# Designing a minibinder against a DUF1508 protein

The target is a DUF1508 domain-containing protein from Gammaproteobacteria.

Target sequence: MSRFELNKSDDGKFNFSLKGDNGETLLVNSKPYFSKGSAMSDISSIRNNCEYEDRYERKEANGKYFFNLQAANHAVLGVSEEYPNEQMLEDAIALAKSQGTTGDIQASA

Starting binder, 78 residues: QLVEEYREFAEMFWKEYLELIASGGLNPETREEFDAELQRFEAFLKEEMEERGPSEEDKELFRRILRLARELRRKLRQ

Modelled complex:
Amino acid sequence: MSRFELNKSDDGKFNFSLKGDNGETLLVNSKPYFSKGSAMSDISSIRNNCEYEDRYERKEANGKYFFNLQAANHAVLGVSEEYPNEQMLEDAIALAKSQGTTGDIQASA
Amino acid sequence: QLVEEYREFAEMFWKEYLELIASGGLNPETREEFDAELQRFEAFLKEEMEERGPSEEDKELFRRILRLARELRRKLRQ
Repeated sequence: MSRFELNKSDDGKFNFSLKGDNGETLLVNSKPYFSKGSAMSDISSIRNNCEYEDRYERKEANGKYFFNLQAANHAVLGVSEEYPNEQMLEDAIALAKSQGTTGDIQASA
Repeated sequence: QLVEEYREFAEMFWKEYLELIASGGLNPETREEFDAELQRFEAFLKEEMEERGPSEEDKELFRRILRLARELRRKLRQ
């Protein structure tokens, strides 16, 4: 099942990832969060925004493809892995659109 | 429901602030990081209130949550 995983690292900061149905990582935070509330807020925003095509910013660098997911106000909510071609990028965006609405959050304490 | 979730997020920020005060871990760098994240949280709350046209009851609850975040930001600046 798709899910958000929320982890607290050794430095006390929080990171999340959106895992797809097959365990693939679809989104991660762009930088570590100082506060759990901040991470949870961005996860909630991802659920509210991931269905909409206009929230995806497609990027290319060094022959690799990736995307940012944005809120309506253009705040970056998450970033993808790098993909070797545009087809894999578009497949990942399609998965994020359909699976990013999950209410399942798994927190490591 | 929706507003209850956002209130819980604000409470997480407040809990972390109180823990930092108790441990003496609040320094200029951590104050700045915390403030920046609260600023993002305020922006998120404003967008949610504007985007969804919630009931007048929900709007008032949003405003109360915003005030909680703003109060914490004031404390961080001292």

The site centers on a target helix running through Lys36, Gly37, Ser38, Ser41, Asp42 and Asn48, together with the preceding loop of Tyr33, Phe34 and Ser35. Target Lys13 and the loop from Ala71 to Val76 flank it. The binder covers this surface with helices 1 and 2.

All structures here are computed, so every effect on binding is a prediction rather than a measurement. Each variant alters the best design so far, and its substitutions carry forward only where stated.

## 1. p.Met12Val and p.Phe34Leu

Binder Met12, in helix 1, rests on target Lys36, Gly37 and Met40, while binder Phe34, in helix 2, meets the target's own Phe34. With both replaced, the modelled interaction gets weaker. Leu34 keeps its partner, but Val12 has no stable contact, the binder shifts, and its Glu5 loses a salt bridge to target Arg47. Shrinking both side chains may unsettle the fit, though their effects cannot be separated here.

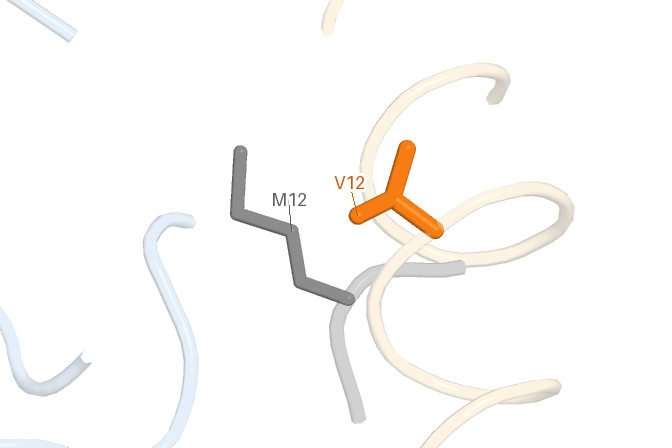
Close-up of p.Met12Val with the old binder laid onto the new pose, old side chain gray and new orange; target residues, blue in other close-ups, are too distant to appear. Throughout, dashed lines are the polar contacts of just the one model drawn; some don't hold up in repeat predictions, and the text doesn't count them.

## 2. p.Phe9Ile

Binder Phe9, in helix 1, lies against target Met40, Ser41 and Ser44. The calculation favors isoleucine, which carries forward. Ile9 keeps target Met40 and Ser41 and trades Ser44 for Gly37, while binder Tyr6 gains a hydrogen bond to target Asn48. A compact, branched side chain probably sits better on this helix face of mostly small residues.

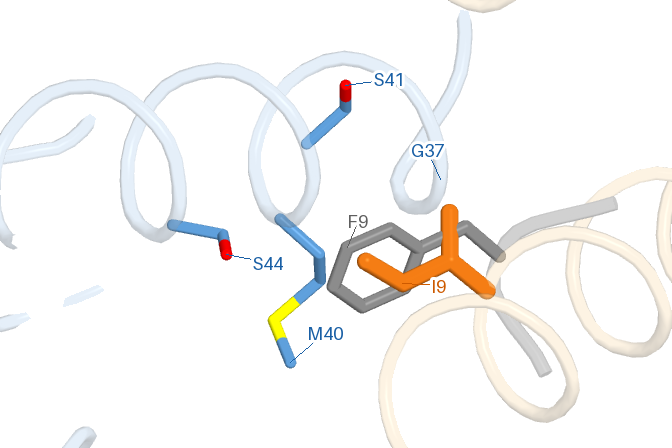
p.Phe9Ile beside target Gly37, Met40, Ser41 and Ser44.

## 3. p.Phe13Leu and p.Glu37Asp

Binder Phe13, in helix 1, covers target Ser35, Gly37 and Ser38. Binder Glu37, in helix 2, touches target Tyr33, Phe34 and Ser38 and hydrogen-bonds to the backbone of Phe34 and Ser35 and to the Ser35 side chain. The modelled interaction becomes much weaker. Asp37 retains the hydrogen bonds but loses the aromatic packing, and Leu13 reaches only target Gly37. Reduced packing at either position could be responsible.

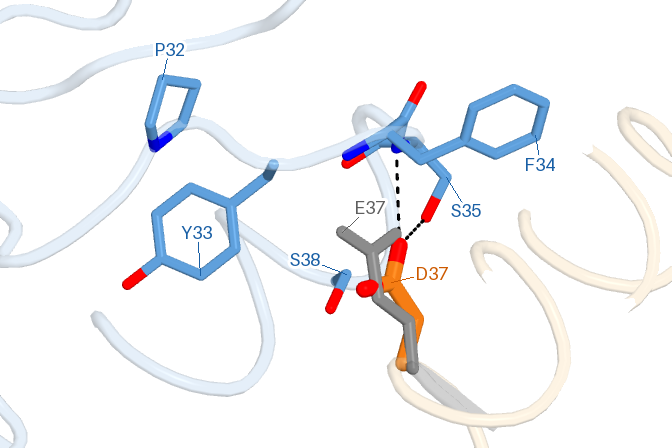
p.Glu37Asp with target Tyr33, Phe34, Ser35 and Ser38.

## 4. p.Glu37Met and p.Arg52Gln

In binder helix 2, Glu37 bonds to the target loop at Phe34 and Ser35, and Arg52 leans on target Asn48. This pair is strongly disfavored by the calculation. Met37 touches target Tyr33 and Ser38 without hydrogen bonding, and Gln52 makes no lasting contact. A likely cause is that methionine has no oxygen to offer the loop's backbone amides.

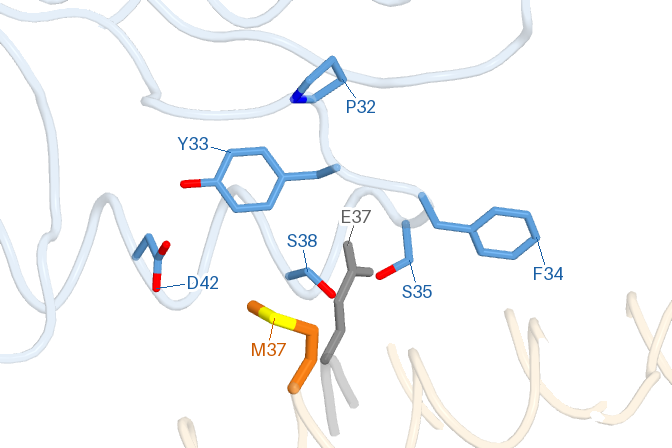
p.Glu37Met among target Tyr33, Phe34, Ser35, Ser38 and Asp42.

## 5. p.Phe13Leu and p.Glu16Lys

Binder Phe13 covers target Ser35, Gly37 and Ser38. One turn along, Glu16 touches target Ser35 and Lys36 and hydrogen-bonds to the backbone of Lys36 and Gly37. The result is a much weaker modelled interaction. Leu13 only grazes its partners, and Lys16 lies on target Phe34 and Ser35 without the backbone bonds. Exposed amides at the start of a helix generally suit a carboxylate better than lysine, although the lost ring may matter too.

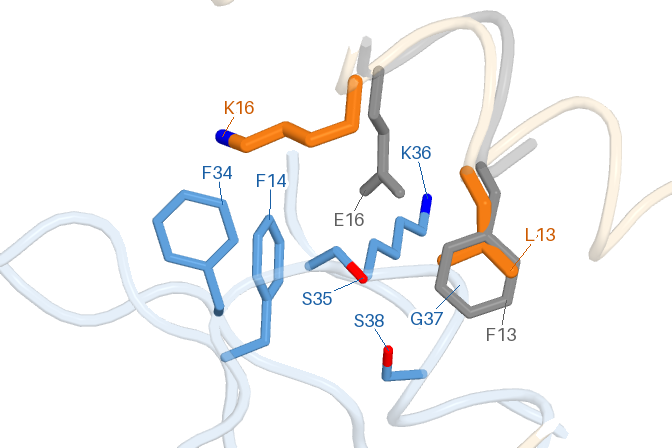
p.Phe13Leu and p.Glu16Lys near target Phe34, Ser35, Lys36, Gly37 and Ser38.

## 6. p.Met12Val

Binder Met12, which contacts target Lys36, Gly37 and Met40, now changes alone. The modelled interaction gets stronger, and Val12 joins the best design so far. Valine holds the same contacts, perhaps with less flexibility to lose on binding. The setback in variant 1 may therefore reflect binder Leu34 or the earlier Phe9 background.

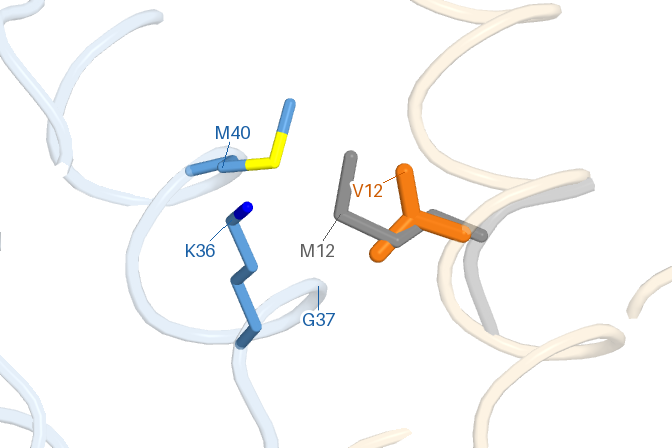
p.Met12Val against target Lys36, Gly37 and Met40.

## 7. p.Glu37Thr

Binder Glu37 touches target Tyr33, Phe34 and Ser38 and hydrogen-bonds to Phe34 and Ser35. The calculation heavily disfavors threonine. Thr37 retains only target Ser38, and binder Glu33 loses its salt bridge to target Lys13. This lone substitution shows that position 37 matters in its own right, probably because reaching the loop takes both length and hydrogen-bond acceptors.

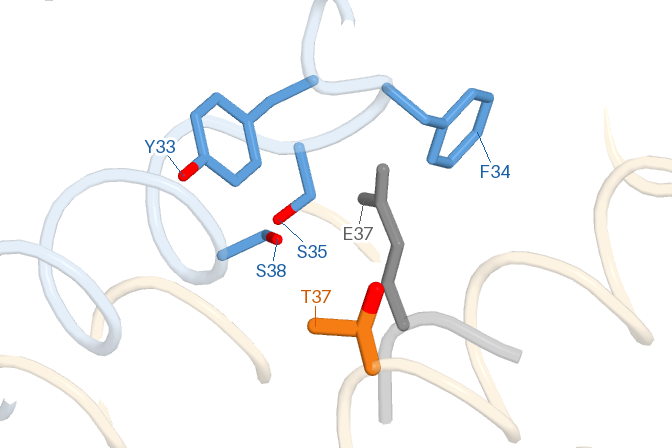
p.Glu37Thr with target Tyr33, Phe34, Ser35 and Ser38.

## 8. p.Leu20Tyr and p.Arg40Val

Binder Leu20, in helix 1, touches target Phe34. Binder Arg40, in helix 2, forms a salt bridge with target Asp42 and a hydrogen bond to the Val76 backbone. Together the substitutions greatly weaken the modelled interaction. Tyr20 stays on target Phe34, but Val40 scarcely reaches Asp42. Losing arginine's polar links plausibly contributes, though tyrosine may share the blame.

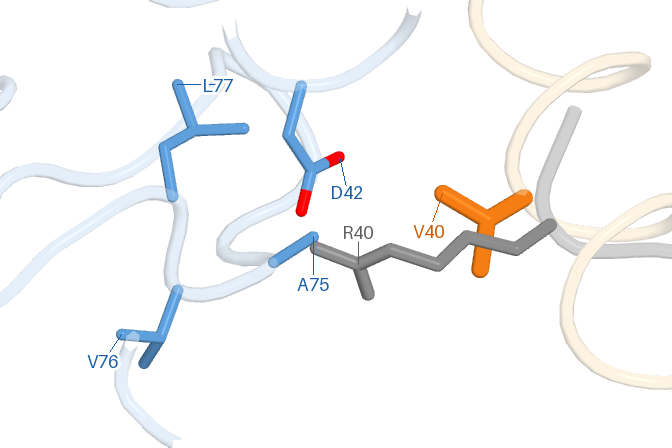
p.Arg40Val near target Asp42, Ala75, Val76 and Leu77.

## 9. p.Phe44Leu

Binder Phe44, in helix 2, sits on target Ser45. Leucine leaves the modelled interaction about the same and is not kept. Leu44 only brushes the target, while binder Glu47 gains contact with target Ala72 and a hydrogen bond to Asn73. Either the ring adds little or these gains offset its loss.

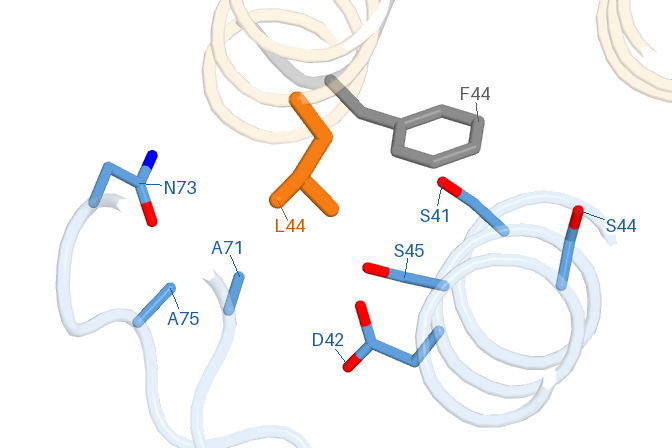
p.Phe44Leu among target Ser41, Asp42, Ser45, Ala71, Asn73 and Ala75.

## 10. p.Glu37Gln and p.Glu51Leu

Binder Glu37 hydrogen-bonds to target Phe34 and Ser35, while Glu51, further along helix 2, just skims target Ala72. The variant is sharply disfavored by the calculation. Of the hydrogen bonds, Gln37 keeps only that to the target Ser35 backbone, and Leu51 finds no stable partner. A neutral amide seems a poor stand-in for the carboxylate, although its effect is not isolated.

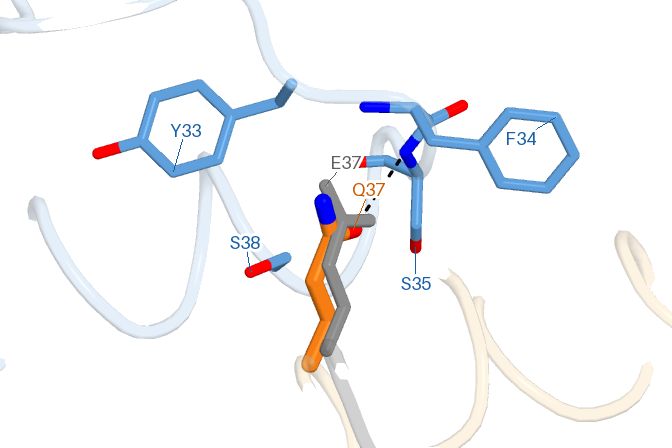
p.Glu37Gln beside target Tyr33, Phe34, Ser35 and Ser38.

## 11. p.Leu20Tyr

Binder Leu20, which rests on target Phe34, changes by itself. The modelled interaction weakens. Tyr20 keeps that contact, but binder Phe13, Glu33 and Glu37 lose target Ser35, Lys13 and Tyr33, respectively. The larger ring may disturb the fit around the loop. The drop is smaller than in variant 8, suggesting that p.Arg40Val adds its own penalty there.

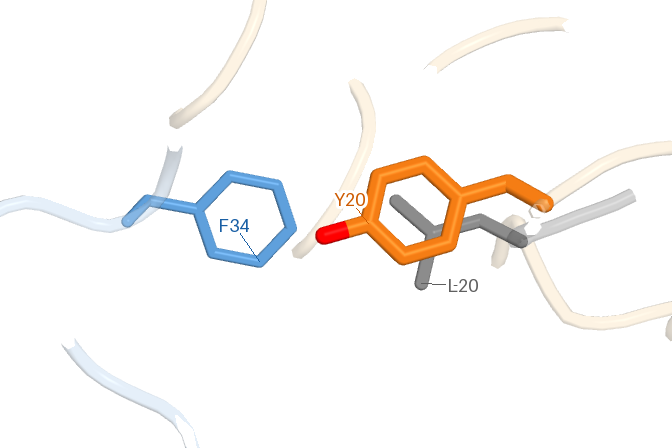
p.Leu20Tyr against target Phe34.

## 12. p.Tyr6Asn

Binder Tyr6, in helix 1, hydrogen-bonds to target Asn48. The calculation shows no clear preference, so tyrosine stays. Asn6 has no persistent contact, while binder Phe44 picks up target Ala75 and Leu77. The tyrosine's hydrogen bond appears dispensable, perhaps because water can replace it.

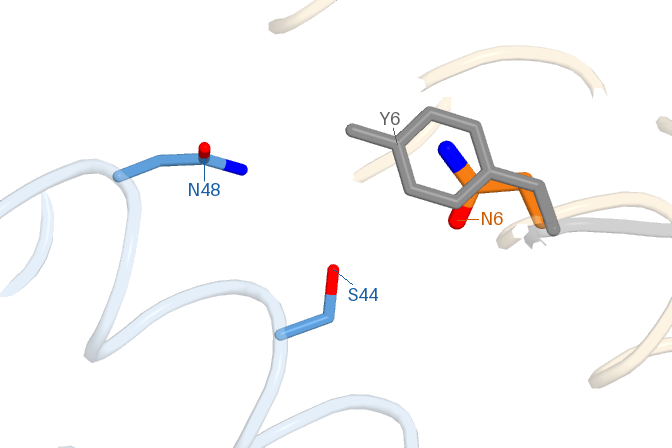
p.Tyr6Asn with target Ser44 and Asn48.

## 13. p.Glu47Asn

Binder Glu47, in helix 2, lightly touches target Ala71, Ala72 and Asn73. The modelled interaction is essentially unchanged, and glutamate remains. Asn47 makes no stable contact, and there is probably little to lose from so marginal a starting point.

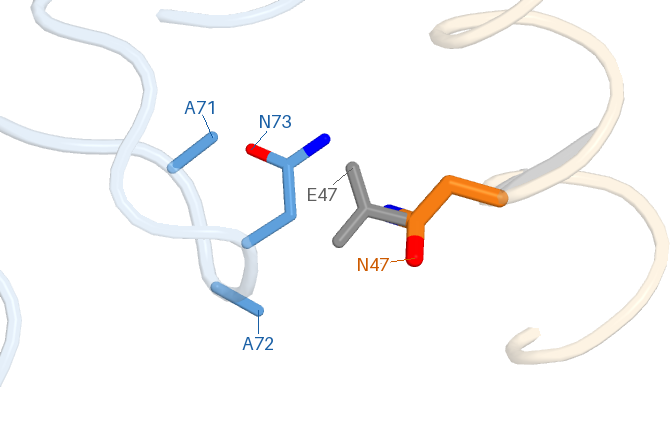
p.Glu47Asn near target Ala71, Ala72 and Asn73.

## 14. p.Phe13Trp

Binder Phe13 lies over target Ser35, Gly37 and Ser38. Tryptophan makes the modelled interaction far weaker. Trp13 touches the same residues, but binder Glu33, Glu37 and Arg40 lose their links to target Lys13, Tyr33 and Val76, respectively. The bulkier ring may prevent helix 2 from settling closely.

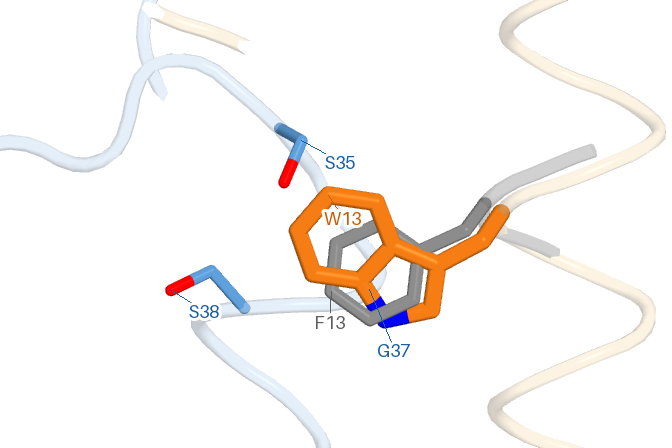
p.Phe13Trp over target Ser35, Gly37 and Ser38.

## 15. p.Glu33Lys

Binder Glu33, in helix 2, forms a salt bridge with target Lys13 and touches target Phe34. The charge reversal is roughly neutral in the calculation and is not adopted. Lys33 keeps the packing but puts a positive charge near target Lys13. The bridge thus seems to add little, and its loss in earlier variants may be only a symptom of altered fit.

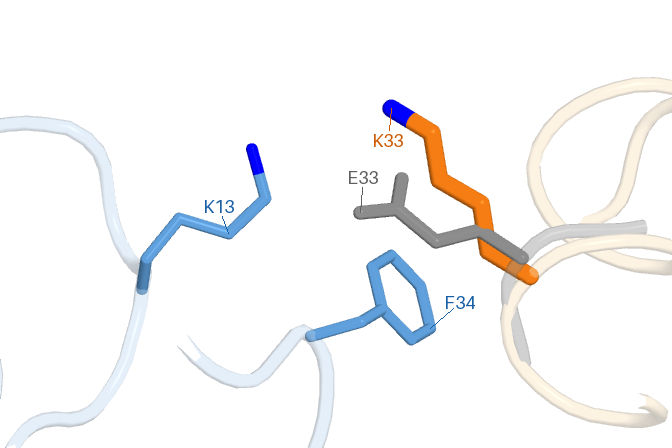
p.Glu33Lys beside target Lys13 and Phe34.

## 16. p.Leu2Lys and p.Phe44Asn

Binder Leu2, at the start of helix 1, has no stable target contact, and binder Phe44 rests on target Ser45. The modelled interaction strengthens, and both substitutions carry forward. Lys2 hydrogen-bonds to target Asn48, and Asn44 to target Ser41 and Asp42. Binder Glu47 also engages target Asn49 and Ala72. Polar side chains plausibly suit this polar stretch, but neither substitution can take sole credit.

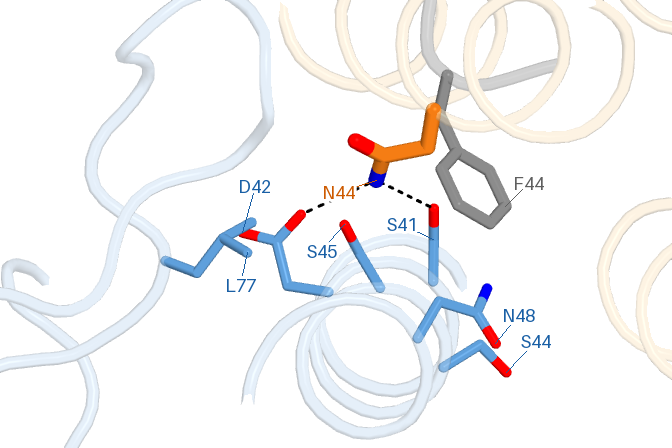
p.Phe44Asn among target Ser41, Asp42, Ser44, Ser45, Asn48 and Leu77.

## 17. p.Thr30Ala

Binder Thr30, early in helix 2, contacts target Phe34. With alanine the modelled interaction holds about level, so threonine stays. Ala30 preserves the contact, suggesting that a methyl group is enough here.

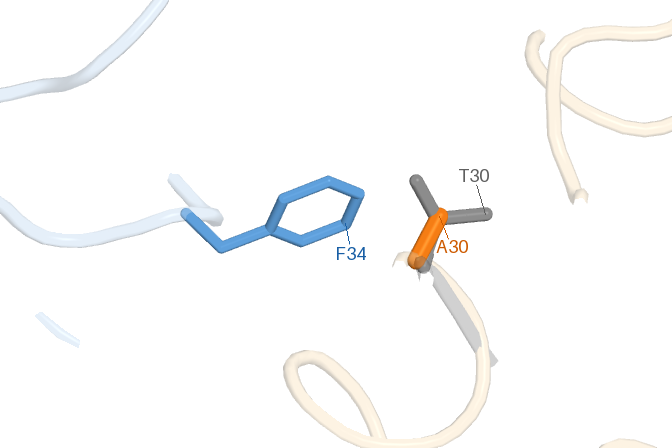
p.Thr30Ala next to target Phe34.

## 18. p.Arg40Tyr

Binder Arg40 links target Asp42 and the Val76 backbone. Tyrosine is disfavored by the calculation. Tyr40 touches and hydrogen-bonds to target Asp42, but the salt bridge and the Val76 bond are gone. As with valine, the likely shortfall is arginine's combination of charge and reach.

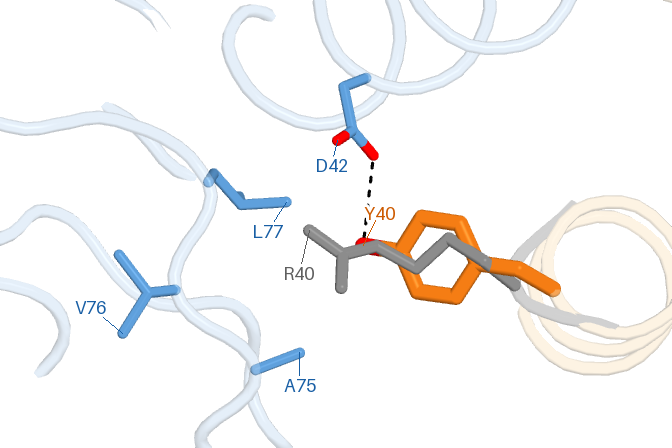
p.Arg40Tyr with target Asp42, Ala75, Val76 and Leu77.

## 19. p.Glu37Phe and p.Glu47Met

Binder Glu37 hydrogen-bonds to target Phe34 and Ser35. Binder Glu47 now touches target Ala71 and Ala72 and bonds to Asn49 and the Ala72 backbone. Replacing both weakens the modelled interaction severely. Phe37 lies against target Tyr33, Ser38 and Asp42, and Met47 against target Asn48. Neither replaces the hydrogen bonds, which probably explains the drop.

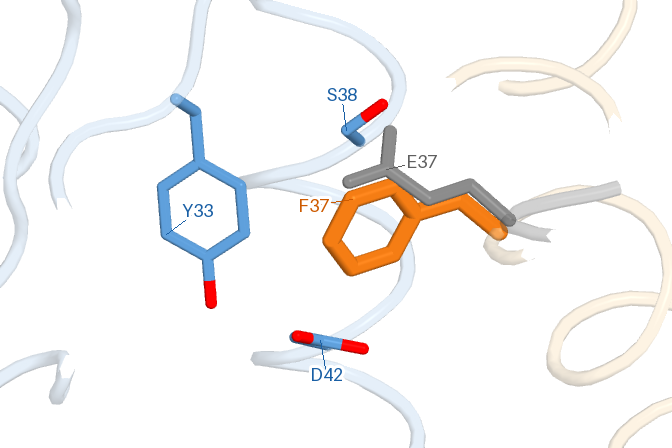
p.Glu37Phe near target Tyr33, Ser38 and Asp42, with the old binder laid onto the new pose.

## Final design

Variant 16 is the best overall, carrying p.Leu2Lys, p.Phe9Ile, p.Met12Val and p.Phe44Asn. The calculation strongly favors it over the starting binder and predicts its interface with confidence.

Final sequence: QKVEEYREIAEVFWKEYLELIASGGLNPETREEFDAELQRFEANLKEEMEERGPSEEDKELFRRILRLARELRRKLRQ

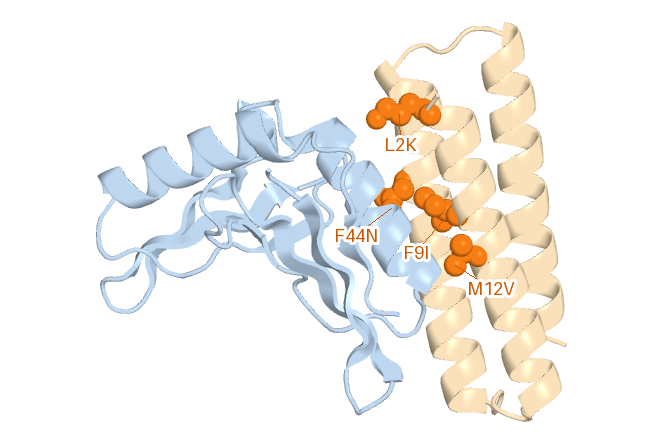
The final complex, with the target pale blue, the binder pale orange and side chains that differ from the start as orange spheres.

## What this target wants from a binder

Above all, the predictions favor glutamate at binder position 37, bonded to the backbone of target Phe34 and Ser35. Every variant replacing it fares much worse, though only threonine is tested alone. They also favor binder Arg40 opposite target Asp42 and Val76 and, on evidence from a paired change, binder Glu16 at the start of the target helix.

Along binder helix 1, the calculation prefers hydrophobic side chains of closely matched size: Ile9, Val12, Phe13 and Leu20. Facing the polar stretch from target Ser41 to Asn48, it favors binder Lys2 and Asn44 as a pair. Binder positions 6, 30 and 33 tolerate the substitutions tried, as does 47 while its contacts are marginal.

The predictions argue against larger rings at binder positions 13 and 20, uncharged residues at 40, and shortening or neutralizing the carboxylate at 37.